# Fitting a minibinder to a bacterial HEPN domain protein

A leucine on a target helix sits at the heart of this site, offering a greasy surface amid polar and charged neighbors. The target is a bacterial Apea-like HEPN domain-containing protein, and the sequence shown may be a single domain of it. Every structure and binding outcome described here comes from computation, not measurement.

Target sequence: MTIPKKLSSSELIRQIADRGDRKAAWQFFLFFSRFEYALKRGAYLSQGSKQATPDWDKFASDHNDVFELLVDQRLADAILYFRVSPPRKQVRKDRRLSWSDPYVYTNGPLLVWLLTAIRIVRNNLFHGGKFPGIPFHDPSRNSELIENAIVILSHALALNADIEGLFGEGTEL

Starting minibinder, 83 residues: MDLSDYLDRVRDARSLAEFKRRLRDLIRFAKRQYAAARDPRERHTYRQLILFARAFLRRAEKQPRFDPEAPQFASDFLGEIVQ

This is the structural model for those sequences.
């Protein structure tokens, strides 16, 4: 009789890390973390909390008018992806993890909405929602969310030279 | 035909092939309007219309099956750009 080998936590993490789709998630995590590093050290440290949190809404509001004037096909594709297929939030329902309705755009500054949707993607991936994810439901969905989020973040970052400079600090070597 | 007519034809598409064809027709119309427009705001509006209509076309090309709600969504979305 053969008893199935139970994987240790270290072995399980190595198997998860070896999946090809994890490189994109890791790149997104790093991109997002560097953006937050730059916001907090620039003019976008939140003043409404004693915790050191980035003021994403102020950044988005300040740059929205220029953002909406950008002419780039890859950016339009990414914006449309989020408009058609927005993420859901992790929520609690009856003591269980569940999912909200999609975070659908209705009105207001587009960039404010987009950066909020991208924060939902970050939270779903890195706060126990989808990372190591929901691999059997739609793995291409996670890759599409991440790839389009990086495109939007890249265009948003380029709108502020000070934040972009801080983002790249220590990497130009 | 005017812009409203092209948007209505997209909205009324009943197959994936019709949807893609009518999006391509709208793109050709929008390119003509962009080339003729002199007002910078009008030129920007048609440029955005071209970009997003092409985005819908690329998305439709990736879909294995026709989504019967996509034509209405696309027509409404593209109509928002020109308002």
């Amino acid at each position: 009789m053969t008893i199935p080998k139970k994987l240790s936590s270290s072995e399980l993490i190595r198997q998860i890390a070896d999946r090809g789709d994890r490189k994109a998630a890791w790149q997104f995590f790093l991109f997002f973390s560097r953006f937050e590093y730059a916001l907090k050290r620039g003019a976008y440290l939140s003043q409404g909390s004693k915790q050191a949190t980035p003021d994403w809404d102020k950044f988005a509001s300040d740059h929205n008018d220029v953002f909406e004037l950008l002419v780039d096909q890859r950016l339009a594709d990414a914006i449309l992806y989020f408009r058609v297929s927005p993420p859901r939030k992790q929520v609690r329902k009856d003591r269980r993890l569940s999912w909200s309705d999609p975070y659908v755009y209705t009105n207001g500054p587009l960039l404010v909405w987009l950066l909020t949707a991208i924060r939902i993607v970050r939270n779903n991936l890195f706060h126990g929602g989808k990372f190591p994810g929901i691999p059997f439901h739609d793995p291409s969905r996670n890759s599409e969310l991440i790839e389009n989020a990086i495109v939007i973040l890249s265009h948003a970052l380029a709108l502020n030279a000070d934040i972009e400079g801080l983002f790249g600090e220590g990497t130009e070597l | 035909m005017d812009l409203s007519d092209y948007l209505d034809r997209v909205r009324d598409a009943r197959s994936l092939a019709e949807f893609k064809r009518r999006l391509r027709d709208l793109i050709r119309f929008a390119k003509r309007q962009y080339a003729a427009a002199r007002d910078p705001r009008e030129r920007h509006t048609y440029r955005q219309l071209i970009l997003f209509a092409r985005a819908f076309l690329r998305r439709a090309e990736k879909q294995p099956r026709f989504d019967p709600e996509a034509p209405q969504f696309a027509s409404d979305f593209l109509g928002e750009i020109v308002q």

That leucine is target Leu80. The binder's third helix runs along the site from target Leu69 to Ser85, while its fourth helix meets target Leu80, Arg83 and Val84. Each variant makes a swap in the template, meaning the best design so far, and is compared with it.

## 1. R47M

Binder Arg47, in helix 3, rests against target Val71. What happens when methionine takes its place?

Prediction: The variant scores far below the template, and the swap is dropped. The binder cannot be placed on the target with confidence. Methionine would seem a natural partner for valine, so that contact alone does not explain the loss.

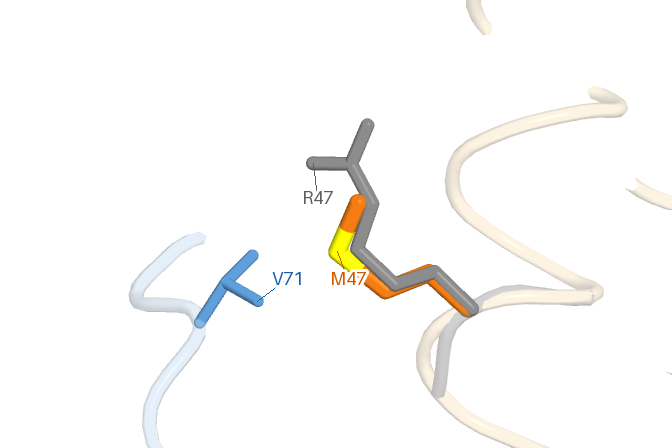
R47M laid onto the template's pose, with the old side chain in gray, the new one in orange and target Val71 in blue. Dashes in these pictures mark polar contacts in a single prediction; the text goes by what most predictions agree on, which may be fewer bonds.

## 2. F77E

In helix 4, binder Phe77 lies against target Leu80 and Arg83. How does glutamate fare here?

Prediction: The swap is computed to be strongly unfavorable and is set aside. No reliable binding arrangement emerges. Glutamate could in principle pair with the arginine, but it probably makes a poor substitute for a ring covering the leucine.

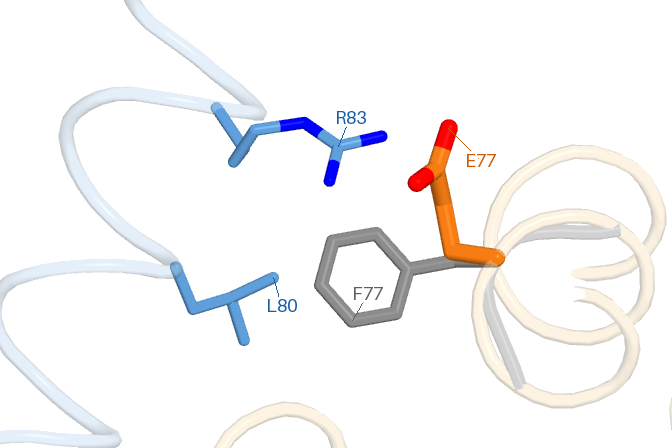
F77E laid onto the template's pose, beside target Leu80 and Arg83.

## 3. Q48N

Binder Gln48, in helix 3, only brushes target Glu68, Leu70 and Val71. What does shortening it to asparagine do?

Prediction: This variant is predicted to bind much more weakly, so Gln48 stays. The binder's position becomes uncertain. Such light contacts hardly account for the effect, though the amide may need glutamine's extra carbon to reach the target.

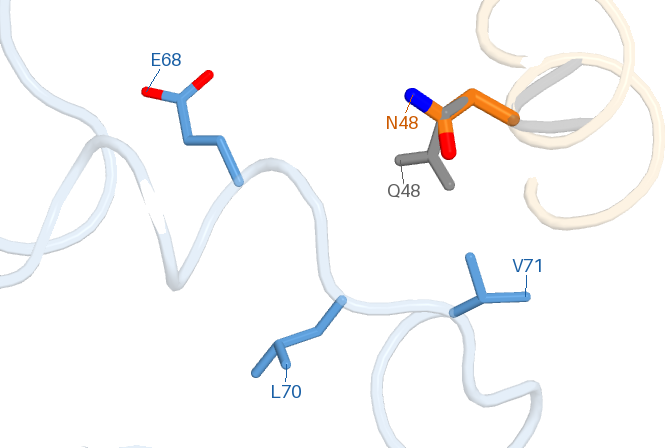
Q48N laid onto the template's pose, with target Glu68, Leu70 and Val71.

## 4. R47Q

Glutamine is polar but uncharged. How does it compare with binder Arg47, which contacts target Val71?

Prediction: The variant scores far below the template and is not kept. The binder adopts a different pose, in which Gln47 has no consistent partner on the target. Arginine's length or charge may help position this template.

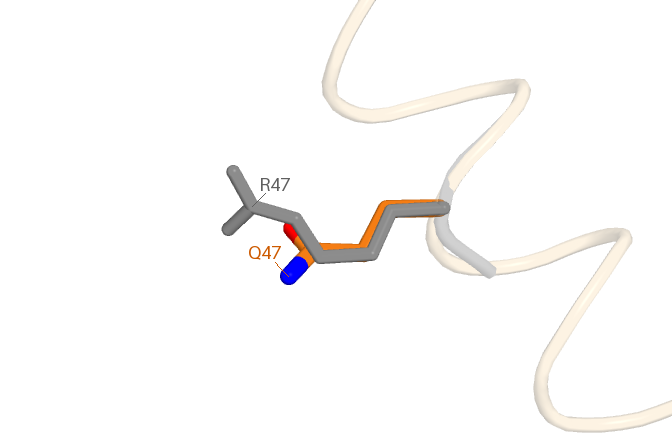
R47Q with the old binder laid onto the variant's pose and no target residue near enough to draw.

## 5. R47L

What if binder Arg47, lying against target Val71, becomes a branched, hydrophobic leucine?

Prediction: Much weaker binding is predicted, and the template is unchanged. No dependable pose is found. Methionine, glutamine and leucine all remove a positive charge, which may matter more in this template than a greasy match to the valine.

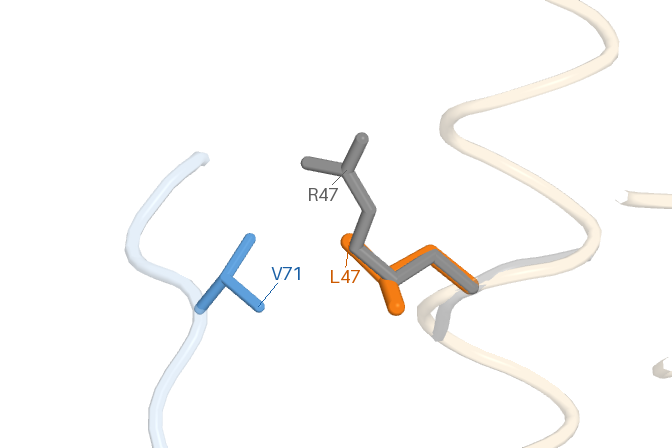
R47L laid onto the template's pose, next to target Val71.

## 6. F52Y

Binder Phe52, in helix 3, nestles against target Ala76 and Ile79. What follows when tyrosine adds a hydroxyl to the ring?

Prediction: The change is computed to be highly unfavorable, so Phe52 remains. The binder sits differently, with Tyr52 against target Leu80 and Val84 and hydrogen bonded to target Arg83. The original nonpolar patch probably accommodates the hydroxyl poorly, and a new hydrogen bond need not mean a better interface.

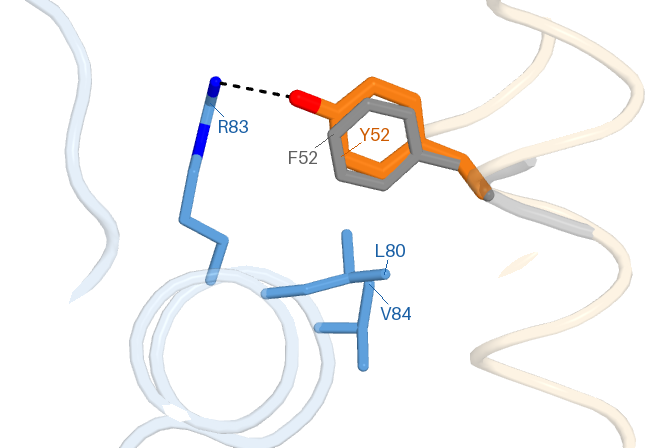
F52Y with the old binder laid onto the variant's pose, showing target Leu80, Arg83 and Val84.

## 7. R54Q

Binder Arg54, in helix 3, leans on target Gln73 and hydrogen bonds to it. What is the effect of glutamine here?

Prediction: The variant is predicted to bind more tightly and becomes the template. Gln54 only grazes target Gln73, so direct contacts do not explain the gain. One possibility is that losing a positive charge eases repulsion along a helix face that also carries binder Arg47 and Arg58.

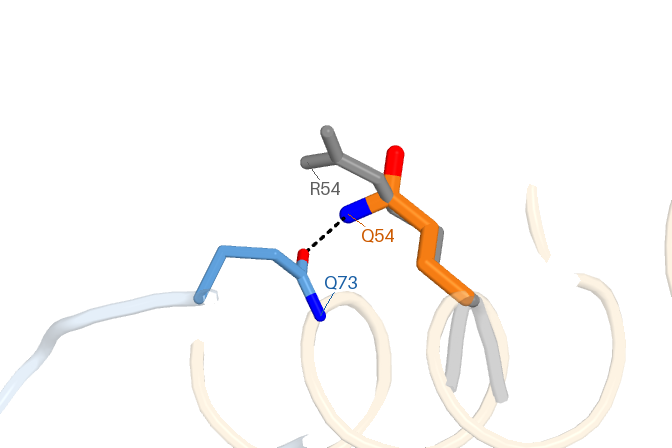
R54Q beside target Gln73.

## 8. E80M

Binder Glu80, in helix 4, forms a salt bridge with target Arg83. How does the design respond to methionine?

Prediction: It scores far below the template, which keeps Glu80. Met80 makes no lasting contact with the target. The likely cost is the lost charge pairing, with no hydrophobic contact gained in exchange.

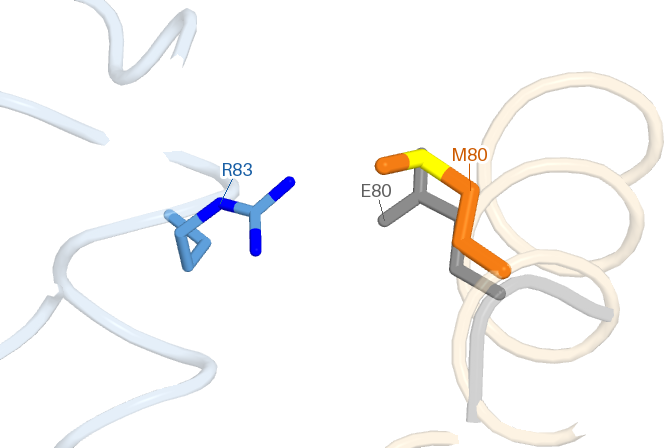
E80M shown with target Arg83.

## 9. F52L

Leucine is hydrophobic but has no ring. What happens when it replaces binder Phe52 against target Ala76 and Ile79?

Prediction: Binding is expected to be far weaker, and the swap is discarded. The modelled binder finds no convincing position. Hydrophobic character alone seems insufficient, perhaps because leucine fills less space than the ring.

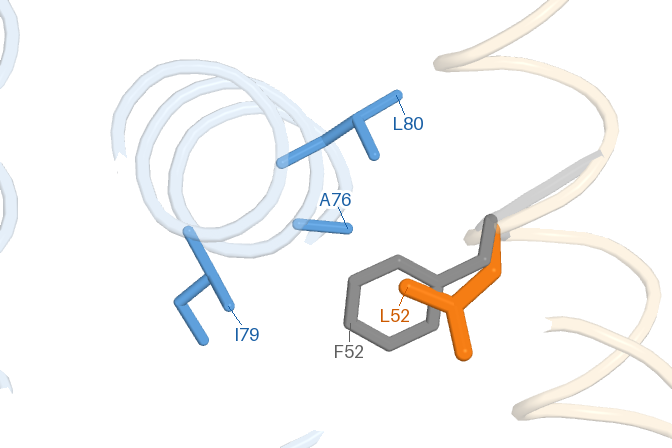
F52L laid onto the template's pose, with target Ala76, Ile79 and Leu80.

## 10. F77K

Binder Phe77 covers target Leu80 and Arg83. How does lysine, a flexible chain with a positive tip, compare?

Prediction: Lysine is computed to be very unfavorable and is not carried forward. Where the binder sits is left in doubt. Repulsion from target Arg83 may contribute, but glutamate also fares badly, so losing the nonpolar ring is the likelier common cause.

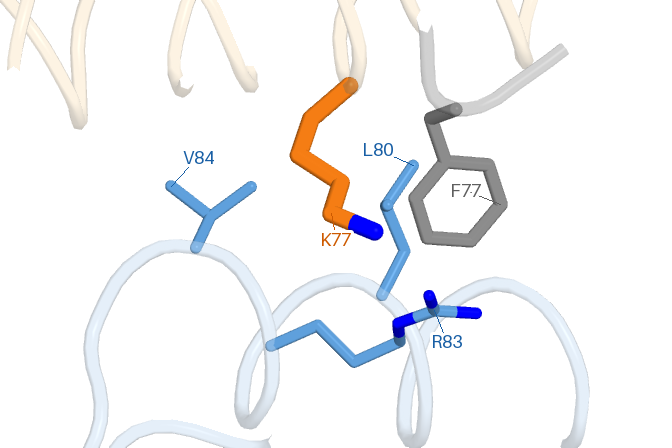
F77K with target Leu80, Arg83 and Val84.

## 11. F52I

Isoleucine branches close to the backbone. What does it do in place of binder Phe52, the partner of target Ala76 and Ile79?

Prediction: The template scores far above this variant and is retained. As with leucine, no trustworthy pose results. Both aliphatic shapes probably lack the reach and flat face that suit this patch.

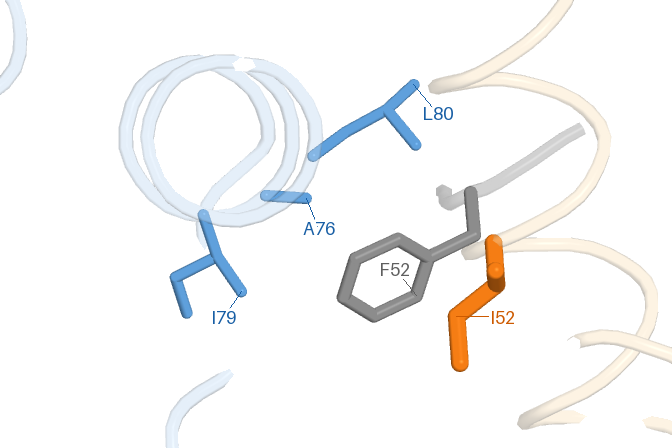
F52I with target Ala76, Ile79 and Leu80.

## 12. R47Q

Binder Arg47 still rests on target Val71 in the template carrying Gln54. What does glutamine at position 47 do here?

Prediction: The swap is computed to be favorable, and the new template carries both R54Q and R47Q. Gln47 keeps the contact with target Val71.

The same swap is strongly unfavorable in variant 4, and the two sequences differ only at binder position 54. The contacts do not reveal why, though the balance of charge along helix 3 may be involved. A swap's value can depend on the rest of the sequence.

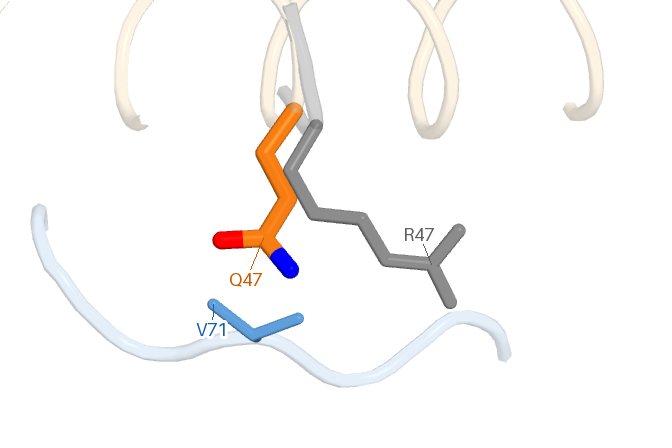
R47Q beside target Val71.

## 13. F52Y

With Gln47 and Gln54 in the binder, how does tyrosine fare in place of its Phe52, which sits against target Ala76 and Ile79?

Prediction: The variant is predicted to bind far more weakly and is dropped. As in variant 6, the binder takes another pose, where Tyr52 meets target Leu80 and Val84 and hydrogen bonds to target Arg83. The repeat suggests a local mismatch between the hydroxyl and the original patch.

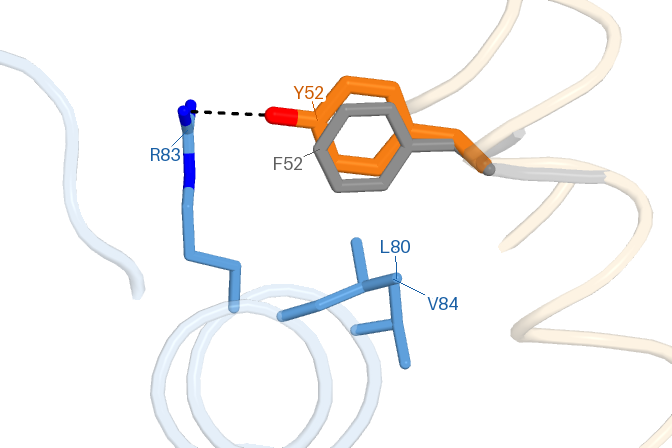
F52Y with target Leu80, Arg83 and Val84, the old binder laid onto the variant's pose.

## 14. F77Q

What comes of exchanging binder Phe77, which contacts target Leu80 and Arg83, for a neutral, polar glutamine?

Prediction: The result scores far below the template, so Phe77 stays. The binder docks differently, and Gln77 makes only glancing contact with target Val104. Since a neutral replacement also does poorly, added charge is unlikely to be the whole problem at this position.

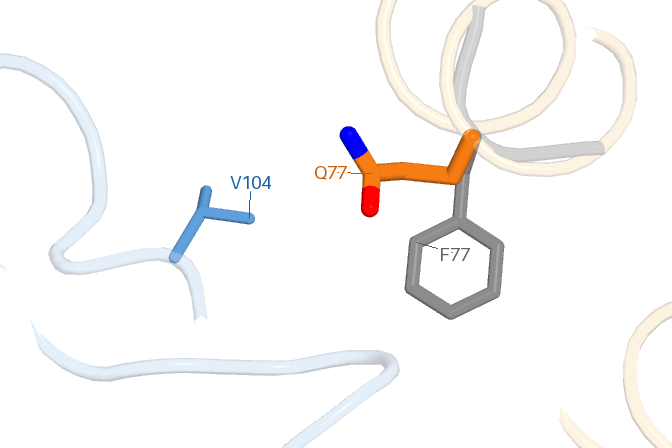
F77Q with target Val104, the old binder laid onto the variant's pose.

## 15. F77Y

Tyrosine adds a hydroxyl to the ring that binder Phe77 sets against target Leu80 and Arg83. How does this swap turn out?

Prediction: It is computed to be strongly unfavorable, and the template stands. Tyr77 still lies against both target residues, but the binder shifts. The hydrogen bond that binder Gln54 makes to target Gln73 in the current template is lost. Making room for the hydroxyl may therefore disturb a distant part of the interface.

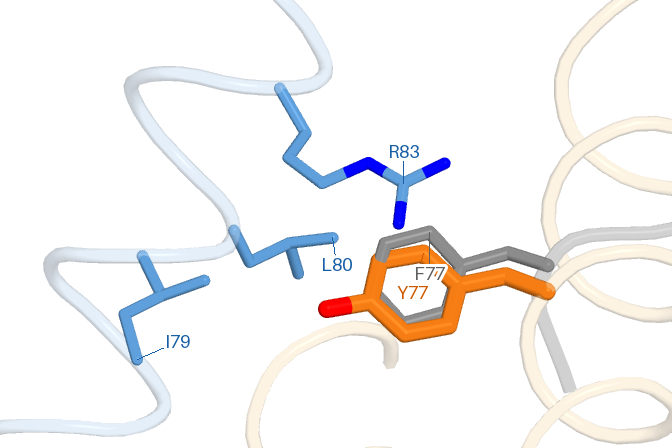
F77Y with target Ile79, Leu80 and Arg83.

## The best design

Variant 12, carrying R47Q and R54Q, is the best overall. It is predicted to bind far more tightly than the starting design, and its interface is modelled with confidence.

Final sequence: MDLSDYLDRVRDARSLAEFKRRLRDLIRFAKRQYAAARDPRERHTYQQLILFAQAFLRRAEKQPRFDPEAPQFASDFLGEIVQ

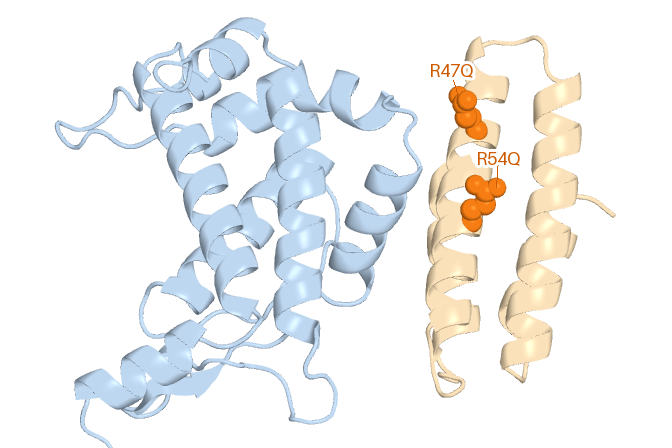
The final complex, with the target in pale blue, the binder in pale orange and the side chains from R47Q and R54Q as orange spheres.

## What this target wants from a binder

The predictions favor a hydrophobic center, with binder Phe52 on target Ala76 and Ile79, and binder Phe77 on target Leu80 and Arg83. Phenylalanine scores far above every replacement tried at either position.

Other modelled contacts go untested. Binder His44 meets target Leu69, and binder Leu51 meets target Val71 and Gln73. Binder Ala55 and Phe56 cover target Leu80, binder Arg59 and Phe73 lie against target Val84, and binder Arg58 forms a salt bridge with target Asp77.

Toward the target's Leu70 to Gln73 stretch, the predictions favor glutamines. In the final model, binder Gln47 rests on target Val71, binder Gln48 hydrogen bonds to the backbone of target Leu70, and binder Gln54 hydrogen bonds to target Gln73. Gln47 is favored only with Gln54 already present. At binder position 80, glutamate is preferred to methionine, although its salt bridge is not among the final model's main contacts.

The predictions argue against tyrosine at binder positions 52 and 77, branched aliphatic residues at 52, charged or amide side chains at 77, and a shorter amide at 48. They also disfavor methionine and leucine at 47, though these are tried only alongside binder Arg54.